# Editing a minibinder against a Chloroflexota nucleotidyl transferase domain

The starting design is a 92-residue helical minibinder that rests its second and third helices against a polymerase nucleotidyl transferase domain-containing protein from unclassified Chloroflexota.

Target sequence: MSQIMLSIILDELRAKVSDLFGEQLESVILYGSHARGDARTDSDIDILIILLYDFDYFQMVNKVSYLTSEISLKYGVVISSAFITKEEFDQLRTPFLINIKQEGILV

Starting design: DKIDELLDRLDKLIDALEQRAEFADDDDEKEFYKAMKNFVEFLKDLAEKMVAEDDDDDDDDDEEILKLAVDIAKRAVAKEYAAFRRAMAFRQ

In silico complex, binder last:
Amino acid sequence: MSQIMLSIILDELRAKVSDLFGEQLESVILYGSHARGDARTDSDIDILIILLYDFDYFQMVNKVSYLTSEISLKYGVVISSAFITKEEFDQLRTPFLINIKQEGILV
Amino acid sequence: DKIDELLDRLDKLIDALEQRAEFADDDDEKEFYKAMKNFVEFLKDLAEKMVAEDDDDDDDDDEEILKLAVDIAKRAVAKEYAAFRRAMAFRQ
Repeated sequence: MSQIMLSIILDELRAKVSDLFGEQLESVILYGSHARGDARTDSDIDILIILLYDFDYFQMVNKVSYLTSEISLKYGVVISSAFITKEEFDQLRTPFLINIKQEGILV
Repeated sequence: DKIDELLDRLDKLIDALEQRAEFADDDDEKEFYKAMKNFVEFLKDLAEKMVAEDDDDDDDDDEEILKLAVDIAKRAVAKEYAAFRRAMAFRQ
């Protein structure tokens, strides 16, 4: 996947996520191989959606699955979404979150 | 034909996810598999609409759309399970 194509996909993703969540959206962070720069052609697009307020996890999965299905089928990519509150993102020190804080790219 | 075979593969995945939800040990895994069933159902509906809108084109394009939907469904479900497990660990 070219950097130009990745940028187009991420721009559309950011716009749709922002429209879906409105004021609840704090940020969208790209992580994983695409953020590190070692992605292969068939690498997944890994995103972390950071929300301001607490949420029902499965409601968030259901809301986003419609959006990611459209983008995935349109561009032939797999998108993996994770969700966390801003408070949790700032407070937790798991290896997963430490890596995102170090290598993640604001979308 | 090949298009029918690909649609059947999506239906089998939907049935498998429903069955995993039915027999899941805890409520969070049950809700996860229900959410994944909804995801694959929606992806199938979207792929079918794309095929129908393209109904005067050759079958190779329609086949490509459905092959893509099958691949996305399988890969996305696996990746979402890993994300779900992380999220549950955050919330303990």

Binder helix 2 follows the target helix carrying Phe58, Tyr66 and Leu73. Binder helix 3 runs from target Leu73 past a strand and an acidic loop to target Tyr57 and Phe96. All structures and outcomes here are computed, not measured, and real binding may differ.

## E80Q/A82E

In binder helix 3, Glu80 hydrogen-bonds to the backbone of target Ser81, while Ala82 has no consistent contact. What happens when they become glutamine and glutamate?

Prediction: This candidate is predicted to bind much more tightly, and both edits are carried forward. Gln80 keeps the hydrogen bond, and Glu82 finds no steady partner. A neutral amide may be easier to bury than a carboxylate, but neither edit is tested alone.

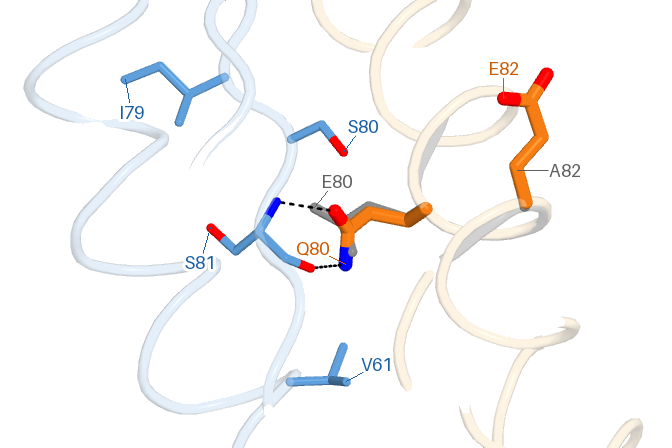
E80Q/A82E beside target Val61, Ile79, Ser80 and Ser81, with old side chains gray, new ones orange and target residues blue. In every panel, a dashed line is a polar contact in that particular model; the text goes by what most predictions agree on, which may be fewer bonds.

## R75Y/K79S

Binder Arg75 and Lys79 form salt bridges with target Asp44. Arg75 also hydrogen-bonds to the backbone of target Asp42, and Lys79 pairs with target Asp46. How do tyrosine and serine compare?

Prediction: Much weaker binding is expected than for the best design so far. Neither new residue holds a target contact, suggesting that the acidic patch favors long, positive side chains.

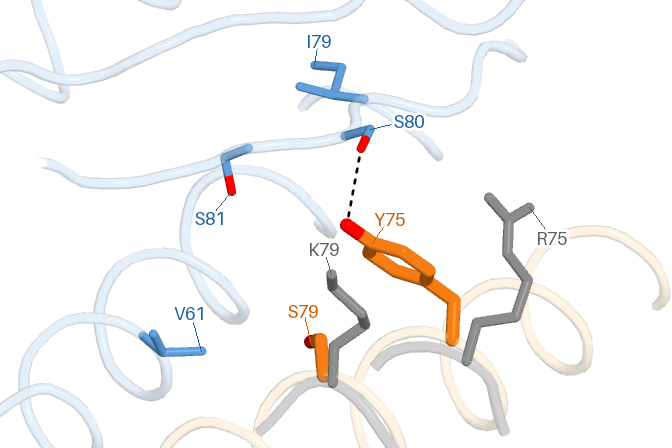
R75Y/K79S near target Val61, Ile79, Ser80 and Ser81, with the old binder laid onto the new pose.

## A69R

Ala69, in binder helix 3, only grazes target Leu73. What does arginine do here?

Prediction: The edit is predicted to be strongly deleterious. The binder cannot be placed reliably, so its contacts are unknown. A long, charged side chain may fit poorly beside this leucine.

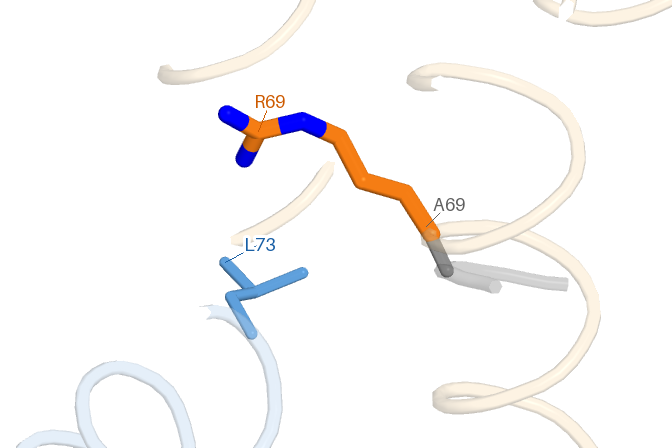
A69R beside target Leu73.

## I72L

Binder Ile72, in helix 3, rests against target Ser72 and Leu73. Does switching to its isomer leucine matter?

Prediction: The swap is expected to hurt. Leu72 still meets target Ser72 but trades target Leu73 for Val78. Isoleucine, which branches closer to the backbone, may suit this space better.

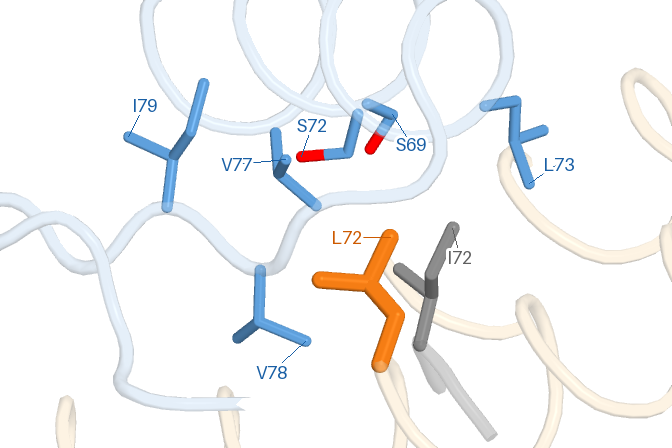
I72L among target Ser72, Leu73, Val77 and Val78.

## L46N/A69L

Binder Leu46, in helix 2, lies across target Ser69, Glu70 and Leu73, and binder Ala69 brushes that leucine. What follows from asparagine at 46 and leucine at 69?

Prediction: The candidate is predicted to bind much more weakly. Asn46 hydrogen-bonds to target Ser69, and both new residues touch target Leu73, but binder Ile72 shifts off target Ser72 and Leu73. Polarity at 46, crowding at 69 or both could be responsible.

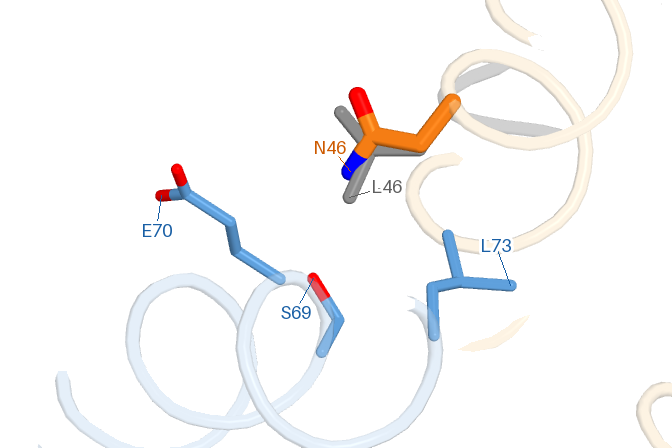
L46N with target Ser69, Glu70 and Leu73.

## L46E/A76L

Binder Leu46 covers target Ser69, Glu70 and Leu73, while binder Ala76 just reaches target Val78. How does the design fare with glutamate and leucine, respectively?

Prediction: Weaker binding is expected. Leu76 settles against target Val78, but Glu46 gives up the original packing and approaches target Glu70. Repulsion between these carboxylates is a plausible cause, though the edits are not separated.

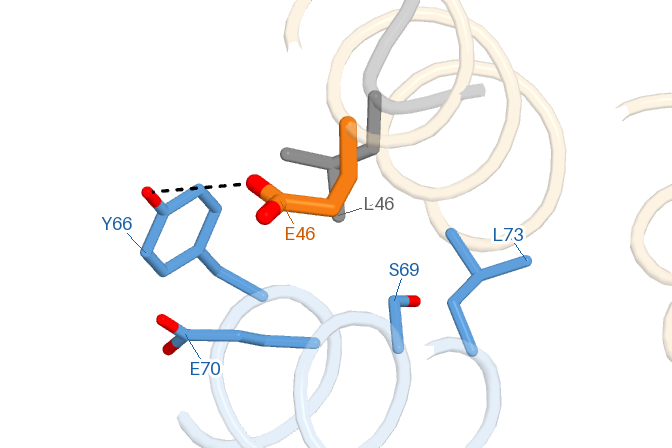
L46E with target Tyr66, Ser69, Glu70 and Leu73.

## L43F/I72L

Binder Leu43, in helix 2, contacts target Ser69 and Leu73, and binder Ile72 contacts target Ser72 and Leu73. What comes of pairing phenylalanine at 43 with leucine at 72?

Prediction: The pair is predicted to be deleterious. Phe43 adds target Ser72 and Leu72 adds target Gly76 and Val77, while binder Phe84 loses its backbone hydrogen bond to target Tyr57. The outcome resembles I72L alone, so that edit probably accounts for it.

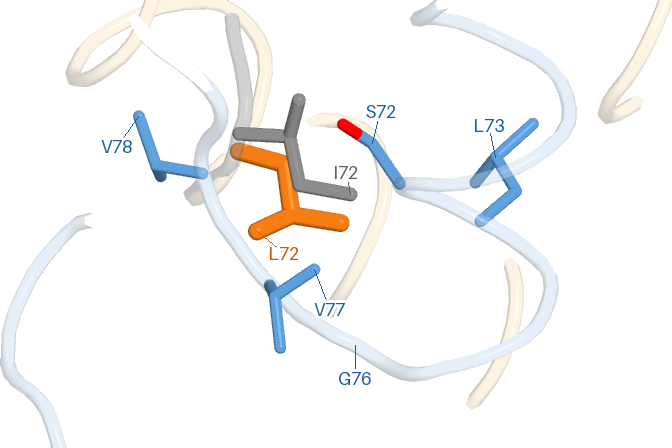
I72L with target Ser72, Leu73, Gly76 and Val77.

## A35F

Ala35, in binder helix 2, lightly touches target Val61 and Asn62. What is the effect of an aromatic ring here?

Prediction: It is expected to hurt greatly. Phe35 presses against target Val61, Asn62 and Ser65, but contacts elsewhere disappear, including the bond from binder Gln80 to target Ser81. The ring may wedge the surfaces apart.

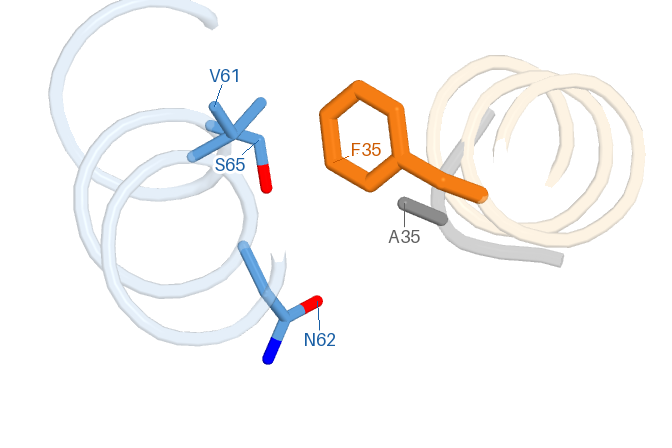
A35F facing target Val61, Asn62 and Ser65.

## A47V

Binder Ala47, in helix 2, skims target Leu73. Does valine change the picture?

Prediction: The edit is predicted to be neutral and is not kept. Val47 also makes only glancing contact with that leucine, so its extra carbons probably bury little target surface.

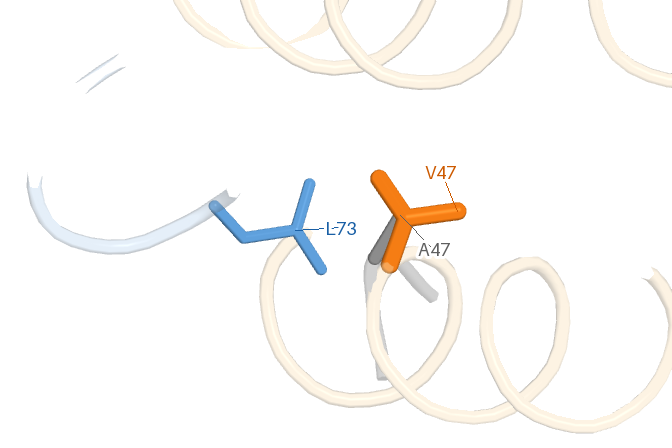
A47V near target Leu73.

## E31D/N38S

In binder helix 2, Glu31 leans on target Phe58, and Asn38 grazes target Asn62 and Tyr66. What if they shorten to aspartate and serine?

Prediction: Predicted binding is about the same, and neither edit is retained. Asp31 still reaches target Phe58, and Ser38 brushes target Asn62. Shorter polar residues seem able to fill much the same roles.

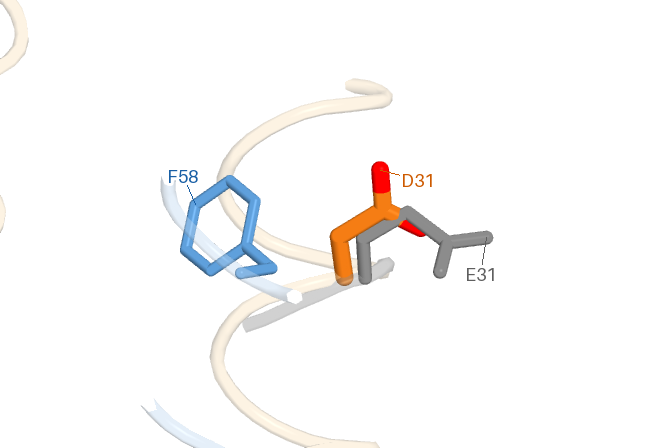
E31D beside target Phe58.

## R91D

Arg91, at the end of binder helix 3, forms salt bridges with target Asp54 and Glu88. What does reversing its charge do?

Prediction: Little change in binding is expected, and arginine stays. Asp91 loses the bridges and sits near the like charge of target Glu88, so the contacts do not explain the outcome. Water may screen charges at this helix end.

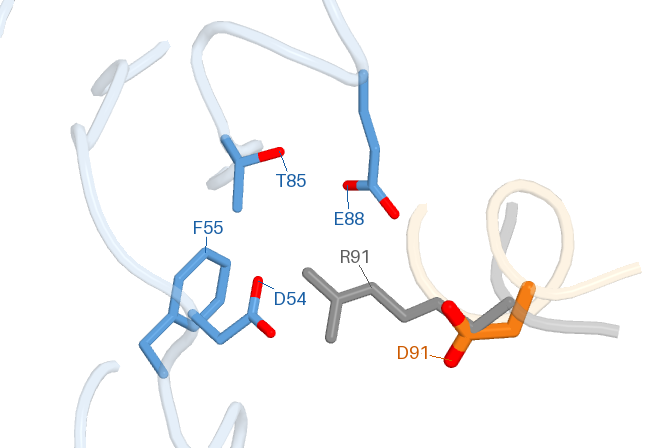
R91D with target Asp54, Phe55, Thr85 and Glu88.

## L68H

Binder Leu68, in helix 3, lies against target Leu73 and Gly76. How does histidine fare?

Prediction: This candidate is predicted to bind about as tightly and is set aside. His68 retains only the contact with target Gly76, suggesting that this position need not reach the leucine.

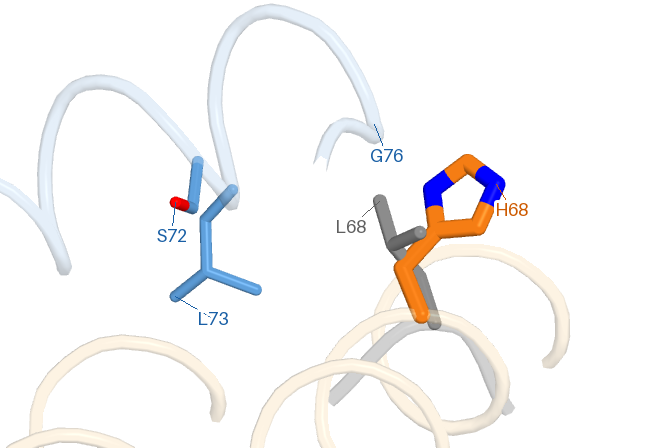
L68H near target Ser72, Leu73 and Gly76.

## R75Y/Q80G

Binder Arg75 engages target Asp42, Asp44 and Val78, while binder Gln80 bonds to the backbone of target Ser81. What happens with tyrosine and glycine in their places?

Prediction: Far weaker binding is predicted, and no dependable pose emerges. Tyrosine removes a positive charge, while glycine removes the amide and tends to loosen helices. Both candidates containing R75Y fare badly, which implicates that edit without isolating it.

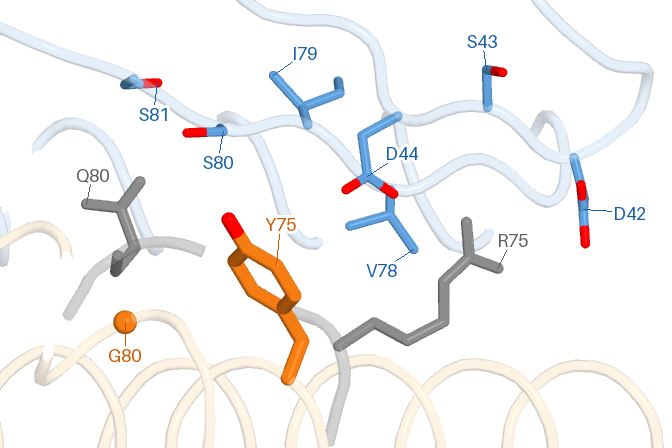
R75Y/Q80G laid onto the earlier design's pose, with target Asp42, Asp44, Val78 and Ser81.

## E31W/I72L

Binder Glu31 touches target Phe58, and binder Ile72 meets target Ser72 and Leu73. What do tryptophan and leucine bring?

Prediction: Together they are expected to hurt. Trp31 keeps the same partner, and Leu72 extends to target Val77 and Val78. Every candidate with I72L falls behind similarly despite differing contacts, which points to a preference for isoleucine's shape.

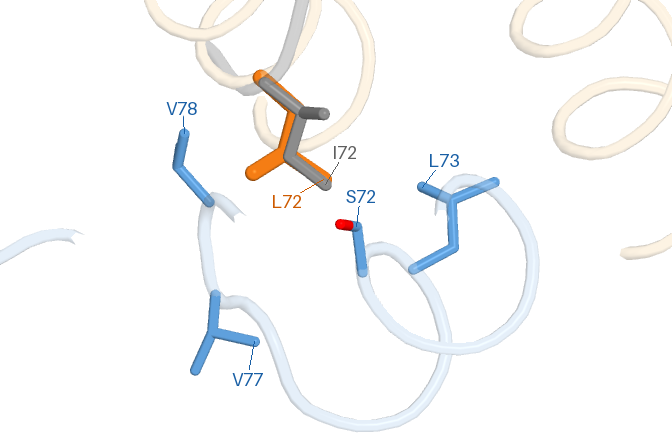
I72L with target Ser72, Leu73, Val77 and Val78.

## L43F

Binder Leu43 sits against target Ser69 and Leu73. What does phenylalanine do on its own?

Prediction: The effect is predicted to be neutral, so leucine remains. Phe43 touches the same target residues, and either hydrophobic side chain appears to serve. This supports I72L as the liability in L43F/I72L.

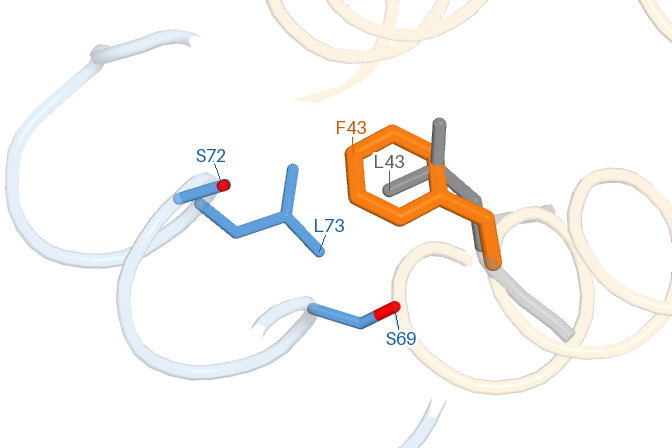
L43F beside target Ser69, Ser72 and Leu73.

## F42Y/A87D

Binder Phe42 rests on target Tyr66 and Ser69, and binder Ala87 on target Tyr57. How do tyrosine at 42 and aspartate at 87 compare?

Prediction: Binding is expected to hold about level, and the edits are dropped. Both positions keep their packing, and Tyr42 adds a hydrogen bond to target Glu70. Binder Phe84 loses its bond to target Tyr57, and binder Arg91 its bridge to target Asp54, so gains and losses may cancel.

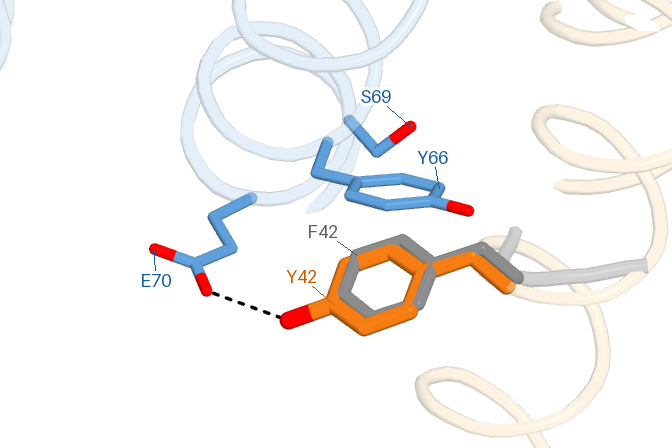
F42Y with target Tyr66, Ser69 and Glu70.

## A83P

Ala83, within binder helix 3, makes faint contact with target Tyr57 and Ser81. What does proline do here?

Prediction: The edit is predicted to be beneficial and is kept. Pro83 nestles against target Ala82, and binder Asn38 gains a hydrogen bond to target Asn62, although binder Arg75 loses its bridge to target Asp44. Proline usually disturbs helices, but here its ring, or a small bend, may improve the fit.

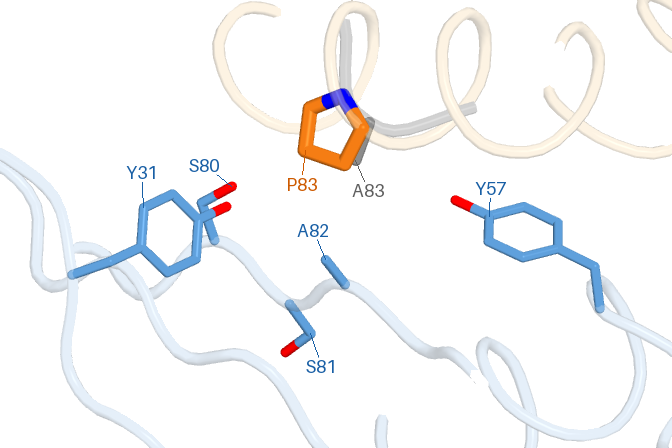
A83P among target Tyr31, Tyr57, Ser81 and Ala82.

## What this target wants from a binder

The best design overall is E80Q/A82E/A83P. It has a confidently modelled interface and is predicted to bind much more tightly than the starting design.

Final design: DKIDELLDRLDKLIDALEQRAEFADDDDEKEFYKAMKNFVEFLKDLAEKMVAEDDDDDDDDDEEILKLAVDIAKRAVAKQYEPFRRAMAFRQ

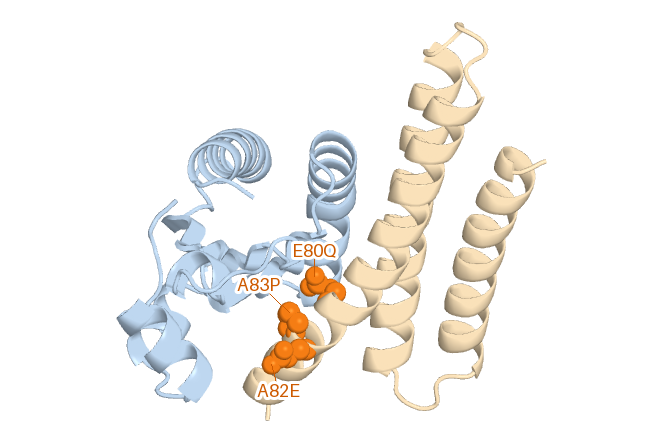
The whole final complex, with the target pale blue, the binder pale orange and the E80Q/A82E/A83P side chains as orange spheres.

The predictions favor a hydrophobic binder face along the target helix from Ser65 to Leu73, built from binder Phe39, Phe42, Leu43, Leu46, Met50 and Ile72. Binder Phe84 and Met88 cover target Tyr57 and Phe58, and binder Phe90 meets target Ile84 and Leu92, though these three positions are never varied. Beside the target strand, the favored binder has a neutral amide at 80, introduced together with Glu82, and proline at 83. Long, positive side chains at 75 and 79 appear to suit the acidic patch.

Binder positions 31, 38, 42, 43, 47, 68, 87 and 91 each tolerate a substitution without predicted gain. The predictions argue against bulk at 35 and leucine at 72 and, less certainly, against large residues at 69, polar or acidic residues at 46, and stripping the positive charges from 75 and 79.